The target is a DinI family protein from Pasteurellaceae: MMQQSIDLALLKPQSIKEPQFLKAIAIVEEKLKQEYPNAIVRVRQSPSMSGLSVFGFGKNGRKEIEFFLENLFNDSYLFDEY

The starting binder is a nanobody, numbered sequentially along its chain: QVQLQESGGGLVQAGGSLRLSCAASGNPISRYEVGWYRQAPGKEREFVAAINSRGYTNYADSVKGRFTISRDNAKNTVYLQMNSLKPEDTAVYYCASGFNLYWGQGTQVTVSS

This is the structural model for those sequences.
């Protein structure tokens, strides 16, 4: 029995204010849950390092999730500066 | 899909200058902030400088007036010009982009007295 999980910690970019960043990562978490409804998903702010941990998706799971995130970031207003 | 590669590090005497480059491959980074961070042995990684997609810059207080960040979107590359270097600037320097999802492997800067 395999439980899928995604844990993404992101260091806030300097050009984005904290309230907007917190809103953006909540949207990222929501989109990940929609795409991977059987996974336990957590997206959070990290004070010092970014990190992505992926479990239960097989050999290429990390790359697949990185690709999904990249497309989300490219097609989203999440990176609009103030 | 974005890969970041830092270059330009080395050994330099105090008061000297270095220019670091952060070259991106795979996909363009023109719409993202690019940030430089540094980490000395036994210390936490700290912010150095950032440039956003519109060219606005931010600097850590410890480097203001000495370091200048710039970007060349045609070359998919960001630069950090480091002048008036001090021994306390000794660290591994990393660039980050893609909403800080992508990080380079770092380049060593060593400033001798």
């Amino acid at each position: 029995m395999m439980q899928q999980s995604i844990d993404l910690a992101l260091l806030k970019p300097q050009s984005i204010k904290e309230p907007q960043f917190l809103k953006a990562i909540a949207i990222v978490e929501e989109k990940l849950k929609q795409e991977y409804p059987n996974a336990i998903v957590r997206v959070r702010q990290s004070p010092s390092m970014s990190g992505l941990s992926v479990f239960g998706f097989g050999k290429n799971g990390r790359k697949e999730i990185e690709f999904f995130l990249e497309n989300l970031f490219n097609d989203s207003y999440l990176f609009d500066e103030y | 899909q974005v890969q970041l590669q830092e270059s330009g590090g080395g050994l330099v005497q105090a008061g000297g200058s270095l220019r670091l480059s952060c070259a991106a491959s795979g996909n363009p980074i023109s719409r993202y902030e690019v940030g430089w961070y540094r980490q000395a042995p036994g210390k936490e990684r700290e912010f150095v400088a950032a440039i956003n997609s519109r060219g606005y810059t931010n600097y850590a207080d410890s480097v203001k007036g000495r370091f200048t960040i710039s970007r060349d979107n045609a070359k998919n590359t960001v630069y950090l010009q480091m002048n008036s270097l001090k021994p306390e600037d000794t660290a591994v320097y990393y660039c980050a982009s893609g909403f800080n999802l992508y990080w380079g492997q770092g380049t060593q800067v060593t400033v001798s007295s």

All structures and binding changes here are computed predictions, not measurements.

What happens when the nanobody takes R54→V/F99→W/Y102→W? Computed binding goes up, making this the incumbent. In CDR2, position 54 gives up a marginal contact. In CDR3, F99 lay among target L10, P13, I16, F21, F73 and F79, while W99 settles against F73, L78 and F79. W102 rests on target E70 without the tyrosine's hydrogen bond, and the binder's Q1 loses its bond to E70 too. These contacts do not readily explain the gain.

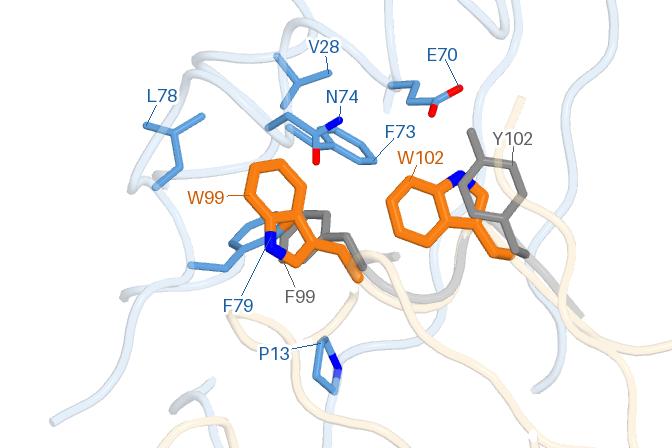
F99→W/Y102→W near target P13, E70, F73, L78 and F79, with old side chains gray, new ones orange and target residues blue. The close-ups each come from a single predicted structure, whose polar contacts are dashed; some don't hold up in repeat predictions, and the text doesn't count them.

How does S53→R/N100→D fare? It ranks far lower, with no reliable pose. S53 in CDR2 only grazed target E81, but N100 in CDR3 hydrogen-bonded to target S50 and the backbone of L11. Aspartate keeps asparagine's shape while replacing a hydrogen-bond donor with a negative charge, which may suit that backbone poorly, though the arginine could also contribute.

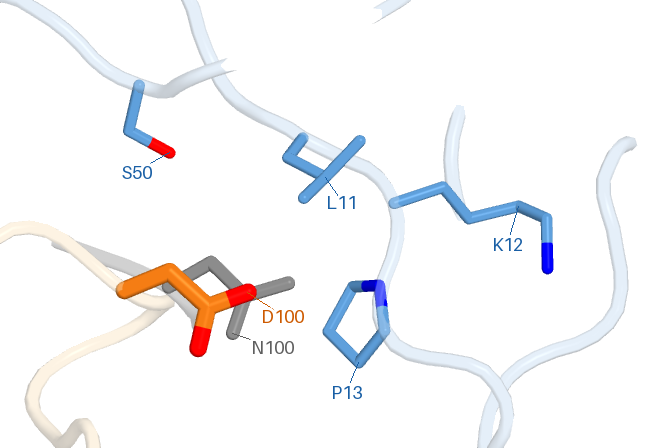
N100→D near target L11, K12, P13 and S50.

What about W99→I/L101→F, both in CDR3? The predicted loss is large. I99 still meets target F73 and F79, but position 101 leaves L10 and F73 for L8, L52, E66 and L69. In CDR1, R31 and Y32 lose hydrogen bonds to the target's backbone. The phenyl ring may not fit where leucine did.

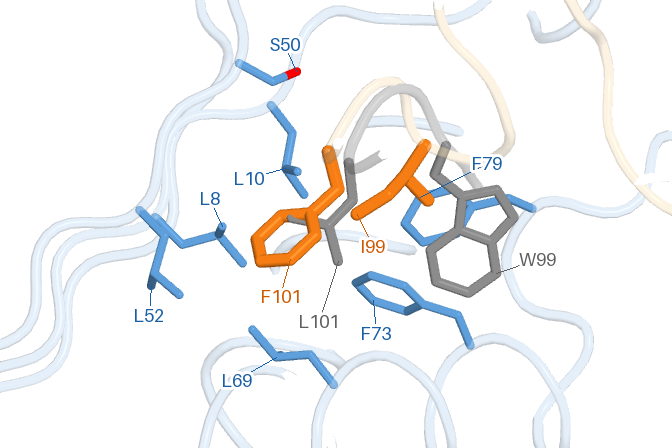
W99→I/L101→F near target L8, L10, L52, L69, F73 and F79.

And W99→I/W102→Y? The predicted effect is positive, and this becomes the incumbent. I99 nestles against target P13, F73 and F79, an aliphatic side chain among nonpolar rings. Y102 regains its hydrogen bond to target E70, and the binder's R31 now leans on target N74. Since isoleucine is tolerated here, suspicion for the previous loss falls mainly on L101→F.

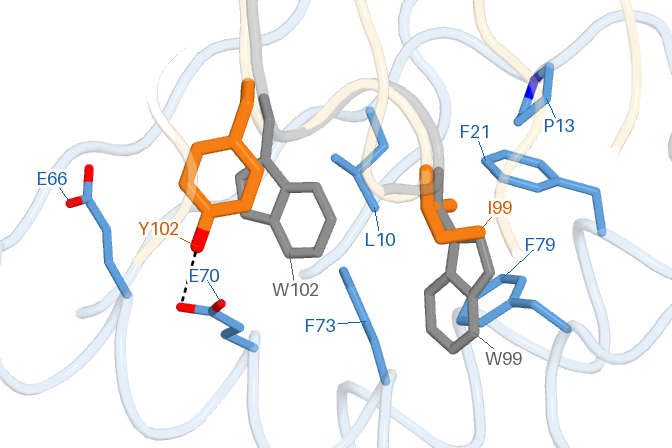
W99→I/W102→Y near target P13, E70, F73 and F79.

What does E33→R/Y102→R do? Computed binding drops sharply, and no dependable pose emerges. E33 in CDR1 lay against target P13 and Q14, hydrogen-bonding to the backbone of Q14 and S15 and to the S15 side chain. A carboxylate suits backbone NH groups, whose hydrogen bonds arginine cannot accept. Y102's bond to target E70 is given up at the same time, so the cause may be shared.

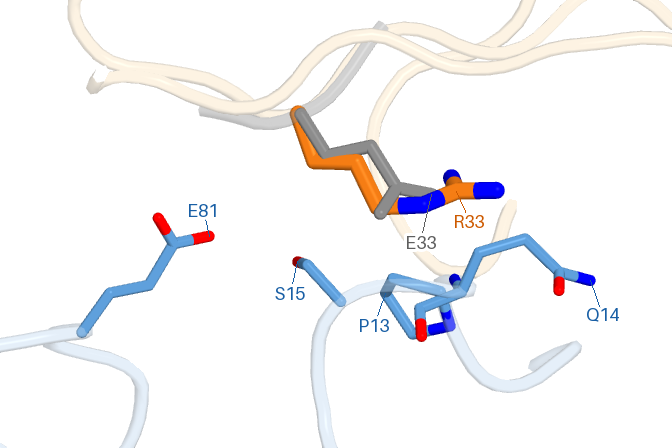
E33→R, laid onto the earlier design's pose, near target P13, Q14, S15 and E81.

Where does N58→V/L101→M land? Far lower than the incumbent. Position 58 in CDR2 loses only a faint touch on target Q14, and M101 keeps leucine's partners, target L69 and F73, while adding E66. Flexible methionine may fill the space less snugly, but the contacts do not explain so large a predicted loss.

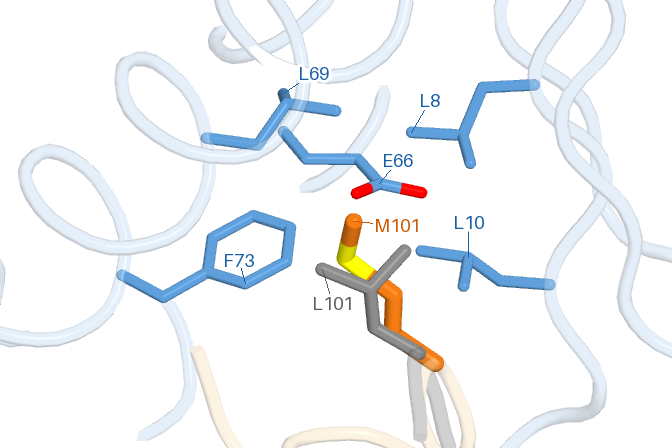
L101→M near target E66, L69 and F73.

How do the CDR1 edits N27→E/E33→T turn out? The predicted effect is strongly negative, and the pose becomes uncertain. N27 hydrogen-bonded to target E70, where a glutamate would bring like charges together. Threonine is probably too short to reproduce E33's bonds to target Q14 and S15. Either could account for the result.

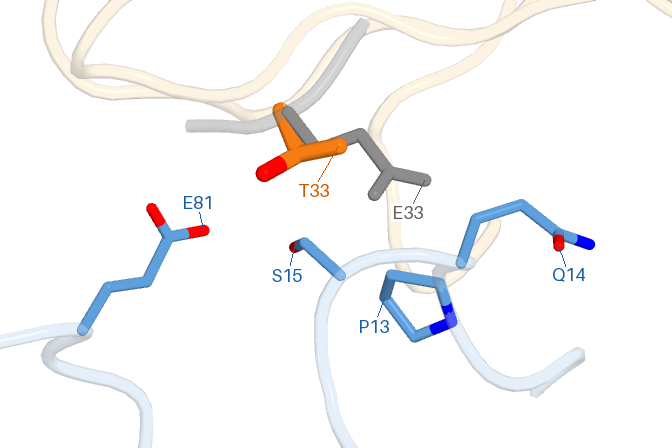
E33→T, laid onto the earlier design's pose, near target P13, Q14 and S15.

What follows from E33→G/N52→K/S53→L? A large predicted loss, with no trustworthy placement on the target. Glycine removes the side chain that held target Q14 and S15. In CDR2, N52 rested on target E81, while S53 had no lasting partner. Lysine might complement E81's charge, but any such benefit fails to rescue this combination.

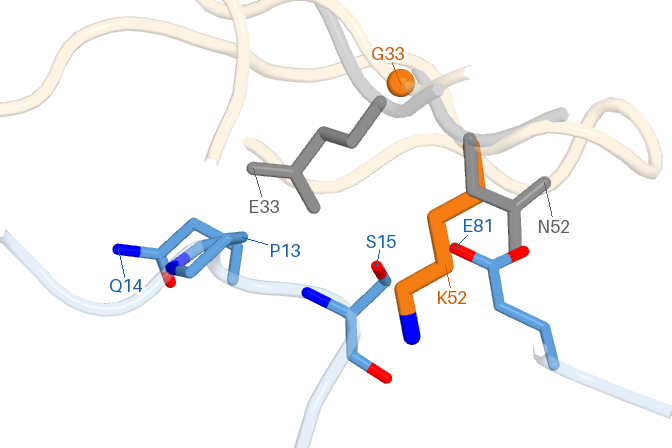
E33→G/N52→K, laid onto the earlier design's pose, near target P13, Q14, S15 and E81.

What if CDR3 takes I99→T/N100→L? The design ranks much lower and has no well-defined pose. Threonine puts a hydroxyl where I99 met the greasy rings of target F73 and F79. Leucine removes the amide with which N100 bonded to the backbone of target L11. Each edit plausibly mismatches its surroundings, in opposite directions.

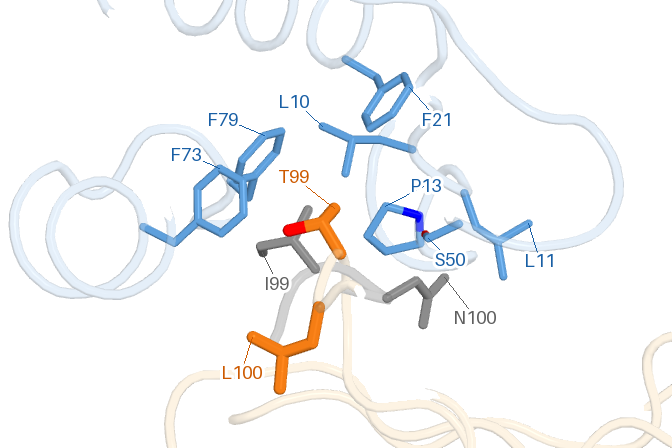
I99→T/N100→L near target L11, P13, S50, F73 and F79.

How does Y56→E/I99→F compare? Computed binding goes down. Position 56 in CDR2 has no stable contact before or after. F99 keeps target P13 and F79 and reaches I16 and F21, but leaves F73. The hydrogen bond to target E70 from Y102 disappears, while one from the binder's V2 backbone appears. Losing F73 and the tyrosine's bond may matter, although the added charge is not ruled out.

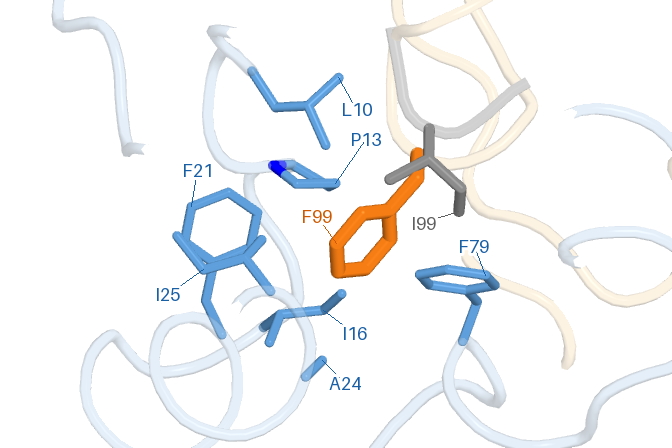
I99→F near target P13, I16, F21 and F79.

What comes of E33→Y/L101→R? Computed binding falls steeply, leaving the pose unresolved. Tyrosine's bulky ring is unlikely to copy E33's bonds to the target loop at Q14 and S15. Arginine brings a charge to where L101 sat against nonpolar target L69 and F73, and burying it would probably be costly.

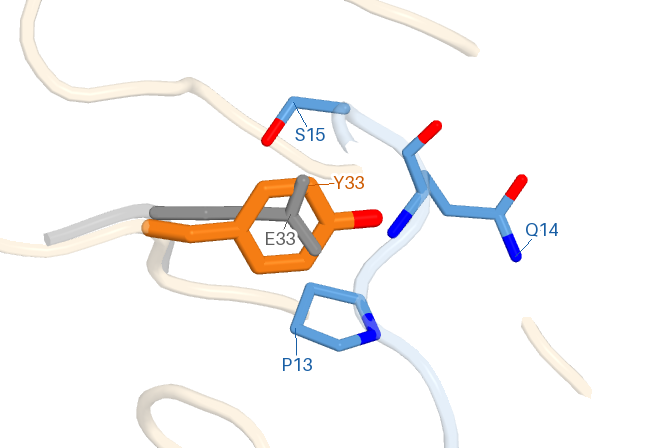
E33→Y, laid onto the earlier design's pose, near target P13, Q14 and S15.

And S53→W/L101→W? The predicted effect is heavily negative, without a credible pose. S53 had no regular contact to lose, whereas L101 fitted against target L69 and F73. Tryptophan is hydrophobic too, but far bigger, so crowding at either position is a possible explanation.

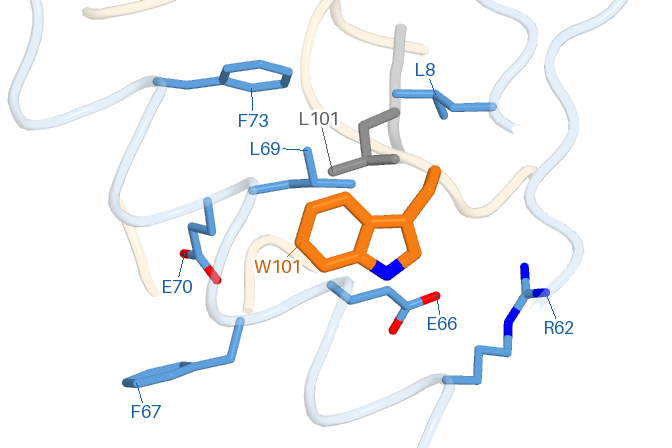
L101→W, laid onto the earlier design's pose, near target E66, L69, E70 and F73.

What does Y56→S/G98→I bring? A predicted gain, and a new incumbent. S56 stays clear of the target, as the tyrosine did, and I98 in CDR3 only brushes target F73, as the glycine did. The new contacts are elsewhere: the binder's Q1 meets target F67, and Y102 settles against target E66 and E70. Replacing glycine may steady the loop, but the edits' separate effects are unknown.

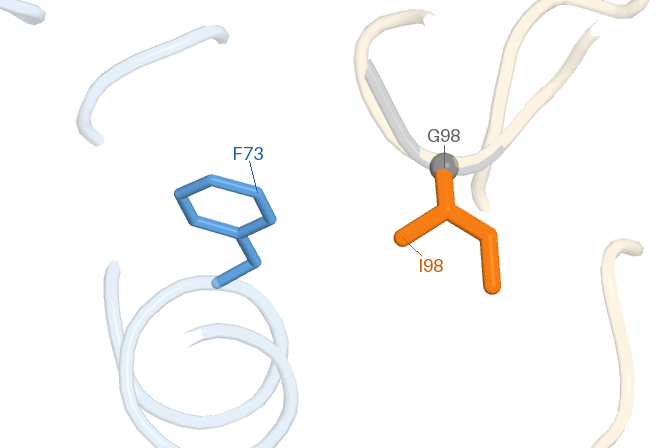
G98→I beside target F73.

How does N58→W/N100→Q perform? It ranks far lower. W58 gains contact with target Q14 and S15, but Q100 loses the hydrogen bonds to target L11 and S50 and merely skims S50. The binder shifts, with Q1 leaving target F67 and Y32 losing target F73 and the N74 backbone. Glutamine's extra carbon may misplace the amide, or the tryptophan may push the binder aside.

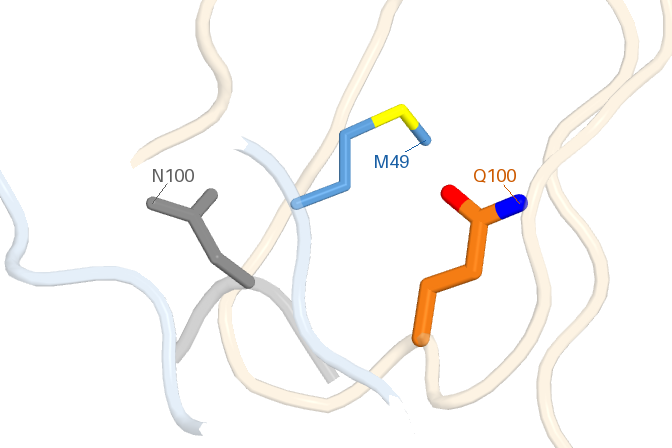
N100→Q, with the old binder laid onto the new pose, near target M49.

What is the effect of Y32→D/L101→N? Strongly negative in the prediction, which finds no convincing pose. Y32 in CDR1 lay on target F73 and hydrogen-bonded to N74, and L101 covered target L69 and F73. Short polar side chains at both positions would likely leave that hydrophobic surface poorly matched.

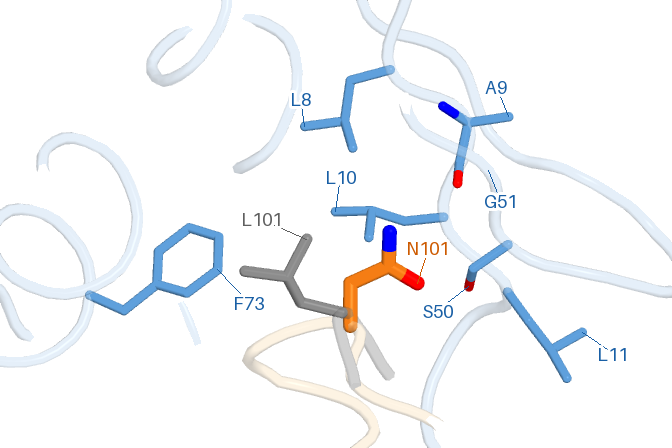
L101→N, laid onto the earlier design's pose, near target L8, L10 and F73.

What about R31→K/E33→Q/I98→E? Computed binding goes down a long way, and the pose is again in doubt. R31 leaned on target N74 and bonded to its backbone, which lysine may not reproduce. Glutamine keeps E33's length but drops its charge, possibly weakening the bonds to target Q14 and S15. E98 would also put an acid near target F73, so no single edit can be blamed.

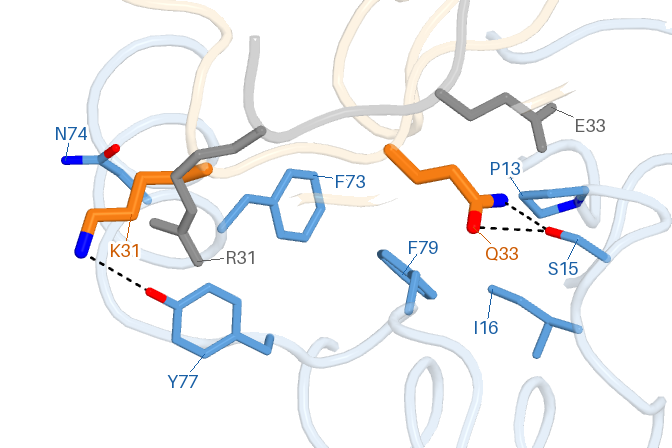
R31→K/E33→Q near target P13, S15, F73 and N74.

The best design carries R54→V/Y56→S/G98→I/F99→I, with tyrosine restored at 102. It ranks far higher than the start in computed binding, and its interface is confidently predicted: QVQLQESGGGLVQAGGSLRLSCAASGNPISRYEVGWYRQAPGKEREFVAAINSVGSTNYADSVKGRFTISRDNAKNTVYLQMNSLKPEDTAVYYCASIINLYWGQGTQVTVSS

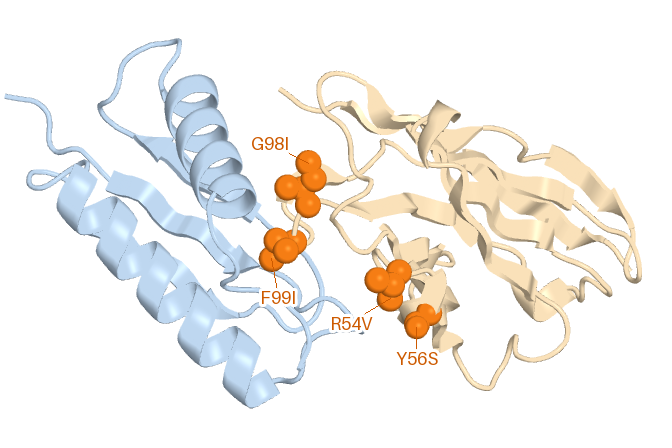
The whole final complex, with the target pale blue, the binder pale orange and side chains that differ from the start as orange spheres.

What does this target want from a binder? The predictions favor compact, branched hydrophobic side chains around target F73: isoleucine at binder position 99, also meeting P13 and F79, and leucine at 101, also meeting L69. Around them they favor precise polar partners. The binder's E33 holds the target's Q14 and S15 loop, N100 holds the L11 backbone, R31 and Y32 engage N74, and N27 and Y102 bond to E70. The edits kept at 54, 56 and 98 make little or no direct contact, and their individual value is unresolved.

The predictions argue against bulk or polarity at 101, polarity at 99, and probably an acid facing target E70. Every variant replacing E33, N100 or L101 ranks far lower, even with similar side chains. Because those edits always came with others, the evidence is a repeated pattern rather than proof, but it favors leaving these residues in place.